# Designing a Minibinder for a MerR Family Transcriptional Regulator

The target was a MerR family transcriptional regulator from Actinomycetes, possibly a single domain of it.

Target sequence: MTTLTPAAAAGRTGVSIDTLRYYEREGLIGPIRRTTGGRRAYTDEDVFWIGLVTCFREAGLGIADVRGFVAILRAEHSAQDRVAFLRDRRAALEQRVAALSRAIGVLDEKIAYYGSAPEPEPEPESEPEAEPVPVPVPQPGAVRLDDTA

Starting binder sequence: SNLQIQMIEMVLRFMDFMAKGDLSIEEKEQIVKEFEETVEKLKKDDSEDAKKLLRPYELVLDYQKKQLAKAQ

Structure prediction before any mutation:
Amino acid sequence: MTTLTPAAAAGRTGVSIDTLRYYEREGLIGPIRRTTGGRRAYTDEDVFWIGLVTCFREAGLGIADVRGFVAILRAEHSAQDRVAFLRDRRAALEQRVAALSRAIGVLDEKIAYYGSAPEPEPEPESEPEAEPVPVPVPQPGAVRLDDTA
Amino acid sequence: SNLQIQMIEMVLRFMDFMAKGDLSIEEKEQIVKEFEETVEKLKKDDSEDAKKLLRPYELVLDYQKKQLAKAQ
Repeated sequence: MTTLTPAAAAGRTGVSIDTLRYYEREGLIGPIRRTTGGRRAYTDEDVFWIGLVTCFREAGLGIADVRGFVAILRAEHSAQDRVAFLRDRRAALEQRVAALSRAIGVLDEKIAYYGSAPEPEPEPESEPEAEPVPVPVPQPGAVRLDDTA
Repeated sequence: SNLQIQMIEMVLRFMDFMAKGDLSIEEKEQIVKEFEETVEKLKKDDSEDAKKLLRPYELVLDYQKKQLAKAQ
């Protein structure tokens, strides 16, 4: 059975050694075997789980959700385990809907607040005075907005 | 999002493959075939969700094939 050093496992999976340790601490992979010298030794199966965990994170799953997915995949499964997994996923979605509903509520409050401000009345038409409301400030040229994309 | 639902579907079917003692080798081969078909469909889909689903499907498919090779 072939094993990889931490540097080789990091290279093969495209993540850092710190990320590998983070995954182990968070229960997303492992337990990781140790050599007789105490160094971590990653198996091909470990590489598979590292890759899959990384894909879940890239799909936007939070760490707790990733931990749940990995745990259910590694366990022996019954029909009850599948239902429990689905109920947990449903609950996670319900929490996101609730969070979005609260955010929409905040926006509604702000729309109502700012939308109740009176619009300025148009000035009565009169001939323009020589003293201007402003000649002008020349508009500054378009300022390049910071592009942080 | 639709991506997370599709990940859930993948996980459920992979759980079926991993279930000890529940499926024959022929039944596990059928799951592999389904994953192969899904991978081919995802390769043709240019959406961003399909691109994010392709890698985990390929990883699982390769794992499934290796597990079946050990059982035979």

All structures and binding effects here are model predictions, and experiments might show otherwise.

## Helix 3 and the surface around target Phe48

Due to the binder mutations Pro56Leu and Val60Tyr in trial 1, the predicted interaction was severely undermined. In the template, the best design so far and the basis of each trial, these helix 3 residues touched target Cys55 and Phe48, respectively. The variant could not be placed reliably, perhaps because the larger side chains crowded the interface.

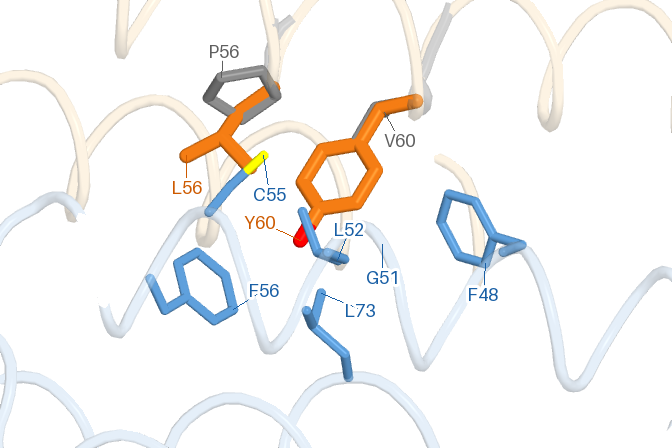
Pro56Leu and Val60Tyr overlaid on the template's pose near target Phe48 and Cys55, with old side chains gray, new ones orange and target residues blue. The close-ups each come from a single predicted structure, whose polar contacts are dashed; a bond that most other predictions lack is treated as absent in the text.

Following Leu12Val and Leu59Val in trial 2, the modelled complex was less stable. On helix 1, Val12 kept target Leu86 but lost Phe85, while Val59 exchanged target Gly51 for Leu52. Binder Tyr63 also lost its hydrogen bond to target Glu45. The shorter side chains probably filled the interface less well.

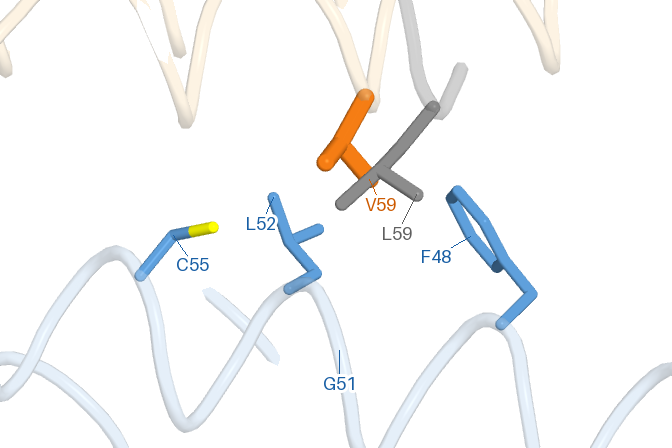
Leu59Val beside target Phe48, Gly51, Leu52 and Cys55.

The Leu59Ala/Val60Ala variant of trial 3 lost much of its predicted affinity. Both original residues had rested against target Phe48, but Ala59 only grazed it and Ala60 made no lasting contact. Methyl groups were presumably too small to cover this aromatic surface.

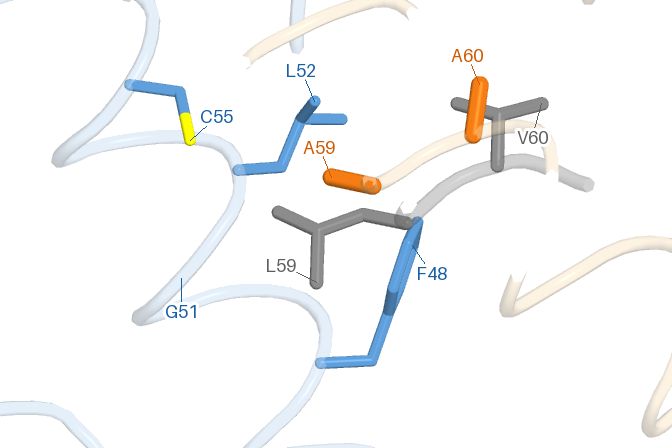
Leu59Ala and Val60Ala near target Phe48 and Leu52.

Due to Phe14Asp and Arg55Glu in trial 4, the computed interaction was greatly weakened. Phe14, on helix 1, had bridged target Phe48 and Leu73, whereas aspartate reached only Leu73. Position 55 still touched target Cys55. A carboxylate among hydrophobic residues was a plausible cost, although the charge reversal on helix 3 may also have mattered.

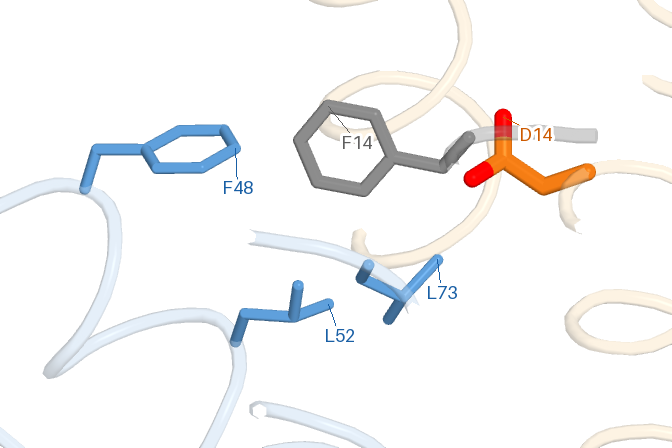
Phe14Asp beside target Phe48, Leu52 and Leu73.

Following Asp16Glu and Val60Leu in trial 5, the predicted complex was far less stable. The salt bridge from binder Asp16 to target Arg82 faded to a marginal contact. Leu60 added target Leu52 to its Phe48 contact, but binder Val11 lost target Phe69. These changes did not readily explain so large a decline.

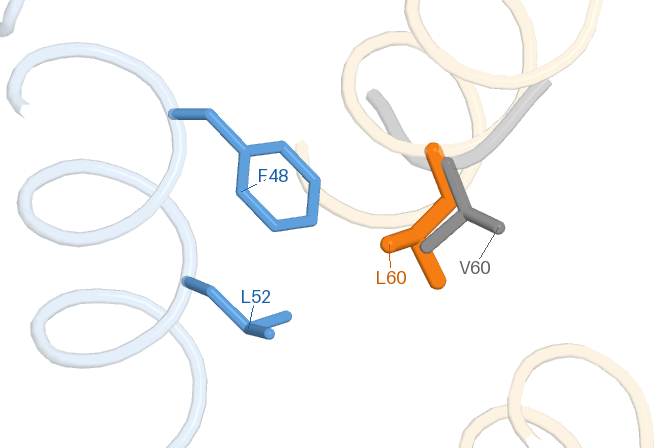
Val60Leu beside target Phe48 and Leu52.

The Phe14Leu/Leu59Met variant of trial 6 suffered a large loss of predicted affinity. Leu14 retained only target Leu73, and Met59 only target Gly51. Both had let go of target Phe48, suggesting that shape mattered here as well as hydrophobicity.

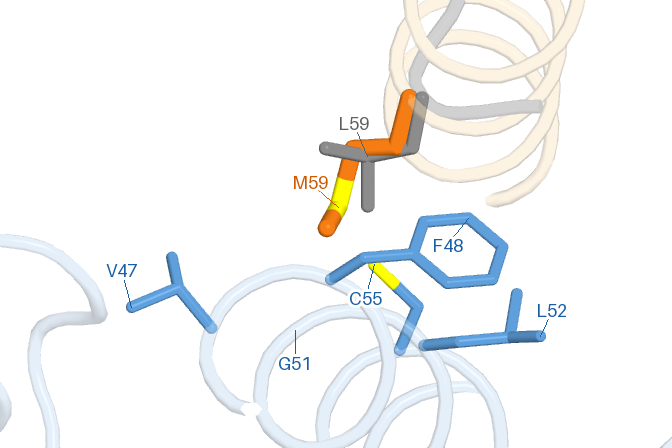
Leu59Met near target Phe48, Gly51 and Cys55.

Due to Leu59Arg and Tyr63Asp in trial 7, the modelled interaction was badly undermined. The binder shifted, with Arg59 meeting target Gly14 and Asp63 forming a salt bridge with target Arg12. Both had left target Phe48, which charged groups would be expected to cover poorly, and several helix 1 contacts disappeared.

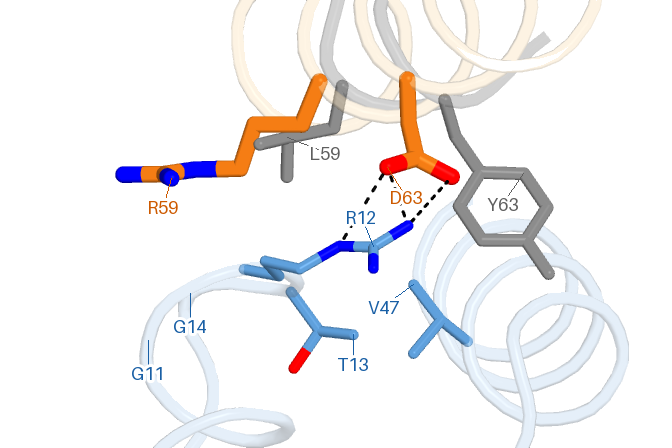
Leu59Arg and Tyr63Asp near target Arg12 and Gly14, with the template overlaid on the new pose.

## Contacts across both helices

Following Ile8Arg and Leu59Val in trial 8, the computed complex was much less stable, and no dependable pose emerged. Ile8, on helix 1, had lain against target Arg89, so arginine may have brought like charges together. Val59 had allowed a pose in trial 2, which cast suspicion on Arg8 without isolating its effect.

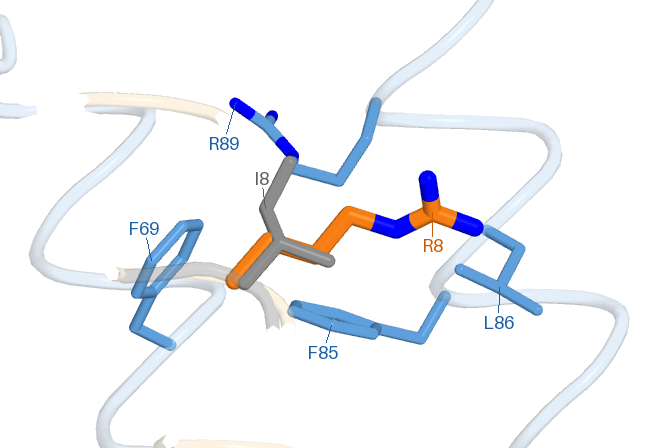
Ile8Arg overlaid on the template's pose near target Phe69, Phe85 and Arg89.

The Asp16Asn/Leu59Phe variant of trial 9 roughly kept its predicted affinity. Asn16 replaced the salt bridge to target Arg82 with a hydrogen bond. Phe59 preserved the contacts with target Phe48 and Gly51 and added Leu52 and Cys55, but binder Val60 lost target Phe48. Gains and losses may have cancelled, and the template was retained.

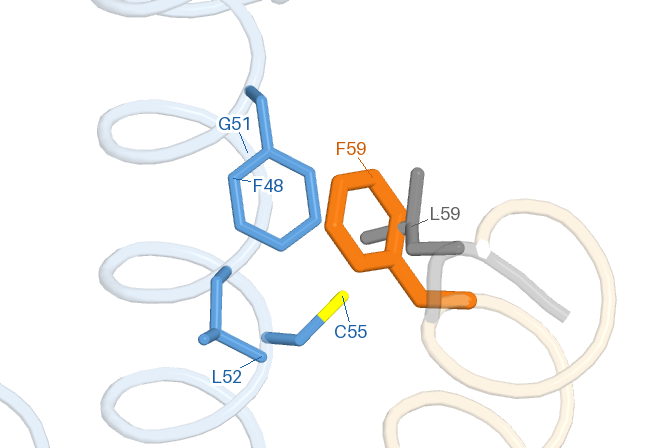
Leu59Phe beside target Phe48, Gly51, Leu52 and Cys55.

Due to Asp22Glu and Val60Arg in trial 10, the predicted interaction was sharply weakened. Loop residue 22 remained only loosely in touch with the target. Arg60 still met target Phe48, but the binder moved and its Phe14 lost target Leu73. A long, charged side chain probably fitted poorly in valine's place.

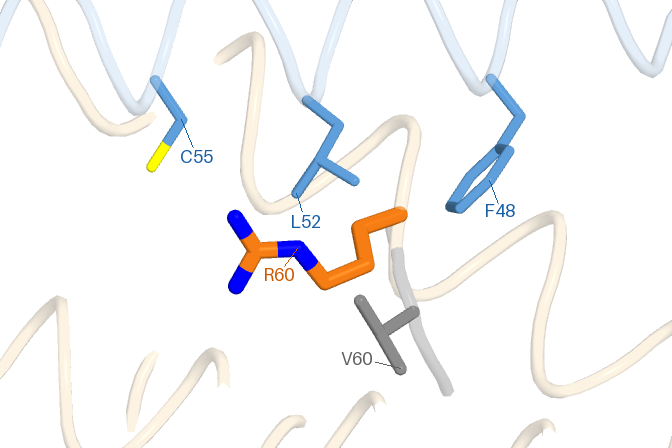
Val60Arg near target Phe48, Leu52 and Cys55.

Following Leu12Ile and Phe14His in trial 11, the modelled complex was far less stable. Ile12 kept target Leu86 but lost Phe85. His14 formed a hydrogen bond to the backbone of target Leu73 but gave up Phe48, and the polar ring apparently could not replace the lost hydrophobic packing.

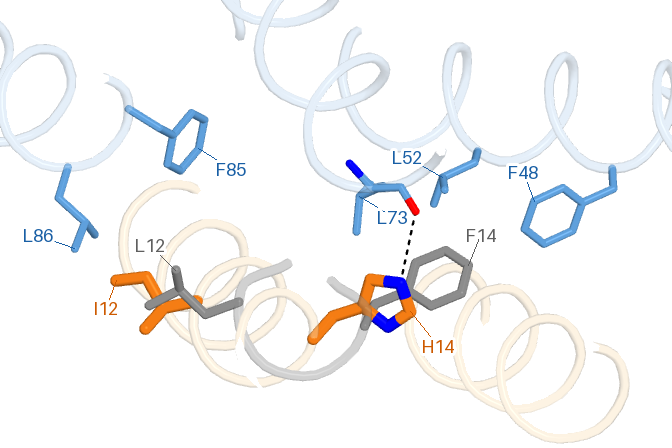
Leu12Ile and Phe14His near target Phe48, Leu73, Phe85 and Leu86.

## Helix 1 and the surface around target Phe69 and Leu86

The Val11Tyr/Asp16Tyr variant of trial 12 had about the same predicted affinity as the template. Val11 had nestled among target Phe56, Phe69, Leu73 and Phe85. In a shifted pose, Tyr11 lost Phe85, added Trp49, Leu52 and Leu86, and hydrogen-bonded to the Phe69 backbone. Tyr16 lost hold of target Arg82. The wider packing brought no net benefit, and the template stood.

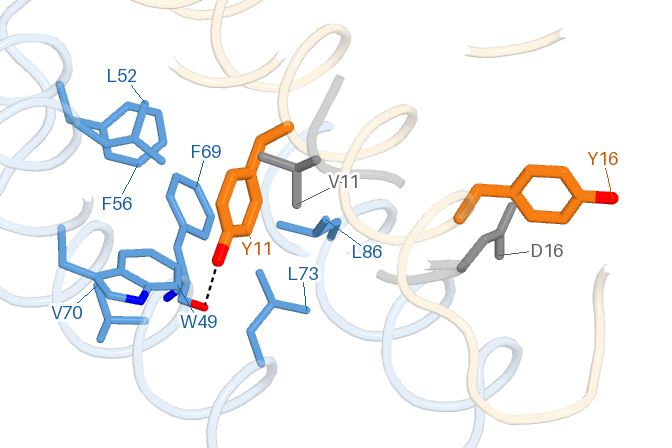
Val11Tyr and Asp16Tyr, with target Trp49, Phe56, Phe69 and Leu73.

Due to Ile8Leu and Leu12Phe in trial 13, the computed interaction was reinforced. Position 8 turned from target Arg89 to Phe69, a natural hydrophobic partner, while Phe12 kept only target Leu86. Binder Met15 also reached Leu86, and binder Asp22 took over the salt bridge to target Arg82 from Asp16. Neither mutation could be credited alone, and both entered the template.

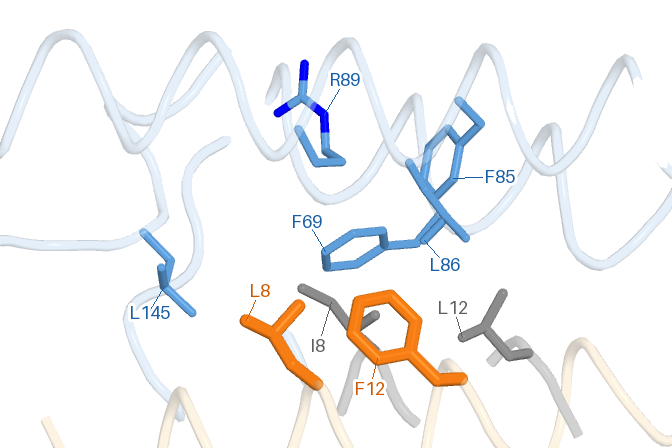
Ile8Leu and Leu12Phe near target Phe69, Phe85, Leu86 and Arg89.

## The ends and middle of the binding face

Following Ser1Ile and Tyr63Val in trial 14, the predicted complex was much less stable. Position 1 made no persistent target contact before or after. Val63 still touched target Phe48 but, lacking tyrosine's reach and hydroxyl group, lost both the packing and the hydrogen bond with target Glu45. This made Tyr63Val the likelier cause.

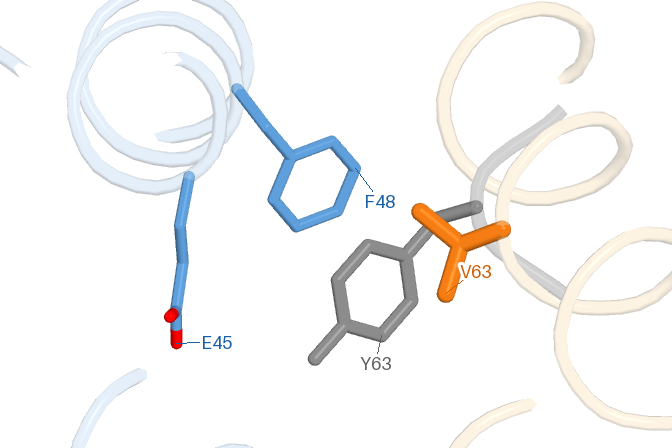
Tyr63Val beside target Glu45 and Phe48.

The Leu8Val/Phe12Leu variant of trial 15 essentially kept its predicted affinity. Val8 touched target Arg89 as well as Phe69, Leu12 regained target Phe85, and the salt bridge to target Arg82 returned to binder Asp16. A ring at position 12 thus appeared dispensable, although the template kept Leu8 and Phe12.

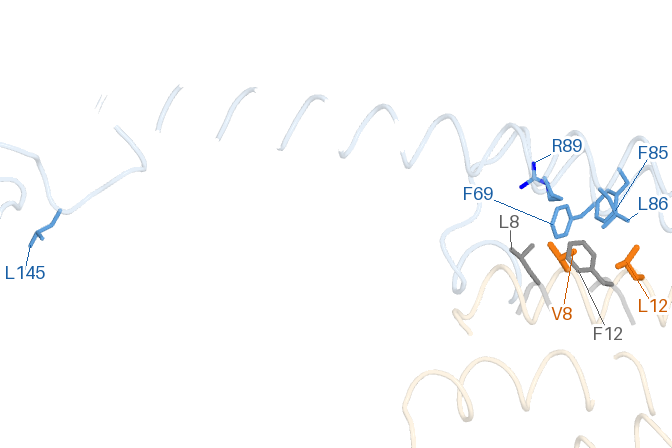
Leu8Val and Phe12Leu near target Phe69, Phe85, Leu86 and Arg89.

Due to Phe12Ala and Pro56Ala in trial 16, the modelled interaction was strengthened. Ala12 gave up target Leu86, while Ala56 kept proline's contact with target Cys55. Binder Met7 gained target Cys55 and Ala59, and binder Lys52 formed a hydrogen bond to the backbone of target Glu58. Alanine favors helices and may have let helix 3 settle better, but the two effects were not separated. Both mutations were carried forward.

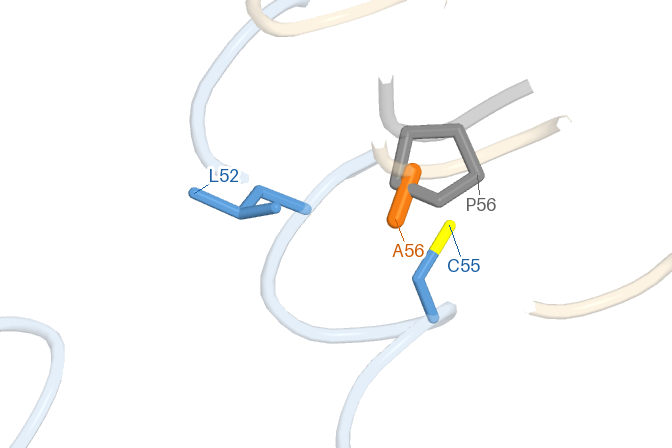
Pro56Ala beside target Leu52 and Cys55.

Following Leu3Glu and Phe14Asn in trial 17, the computed complex was far less stable. On helix 1, Glu3 lost target Ala59, and Asn14 lost both target Phe48 and Leu73. Binder Tyr63 again lost its hydrogen bond to target Glu45. The polar replacements seemed ill suited to these nonpolar surfaces.

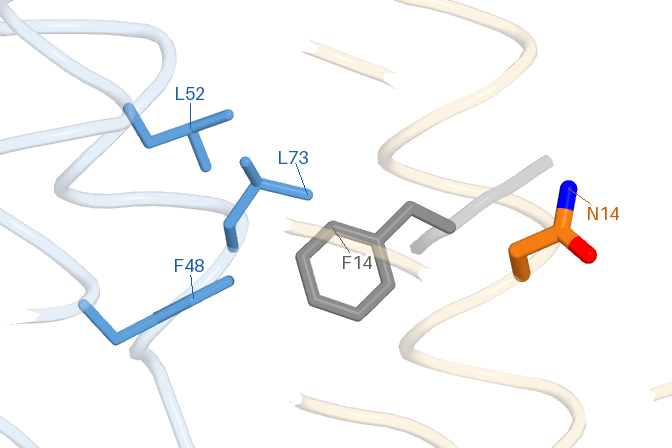
Phe14Asn near target Phe48, Leu52 and Leu73.

The Leu3Ile/Ser47Thr variant of trial 18 retained roughly the same predicted affinity. Ile3 rested on target Ala59 as leucine had, and loop residue 47 stayed clear of the target. Both conservative mutations appeared tolerated, but neither was adopted.

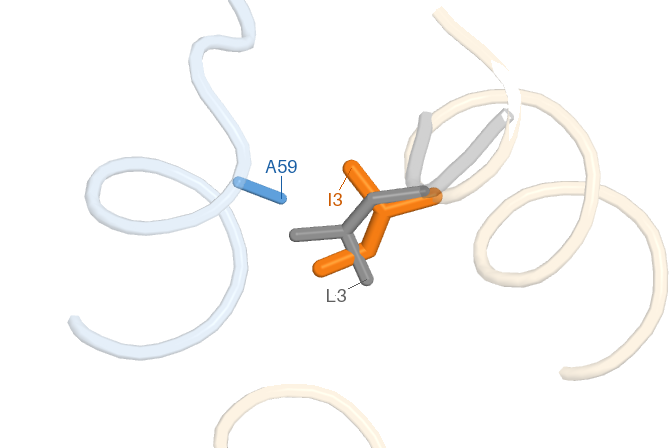
Leu3Ile beside target Ala59.

## What the target asks of a binder

The best design came from trial 16 and differed from the start by Ile8Leu, Leu12Ala and Pro56Ala. Its interface was modelled with confidence, and it was predicted to bind better than the starting binder.

Final binder sequence: SNLQIQMLEMVARFMDFMAKGDLSIEEKEQIVKEFEETVEKLKKDDSEDAKKLLRAYELVLDYQKKQLAKAQ

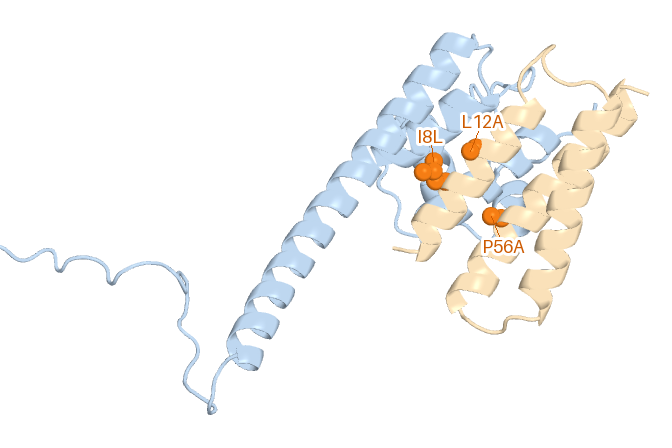
The final complex, with the target pale blue, the binder pale orange and side chains that differ from the start as orange spheres.

The predictions favored hydrophobic cover for target Phe48, supplied by binder Phe14, Leu59, Val60 and Tyr63, with Tyr63 also hydrogen-bonding to target Glu45. Every variant that replaced Phe14, Val60 or Tyr63 fared much worse, though each carried a second mutation. Position 59 accepted leucine or phenylalanine.

Along helix 1, the models favored nonpolar residues: leucine or isoleucine at position 3 against target Ala59, Met7 against target Phe56, and leucine or valine at position 8 against target Phe69. Binder Val11 and Met15 extended this surface, and tyrosine was tolerated at position 11. Alanine sufficed at positions 12 and 56, and target Arg82 could pair with either binder Asp16 or Asp22.

The predictions argued against shrinking or charging the side chains around target Phe48, enlarging position 60, or placing a positive charge beside target Arg89.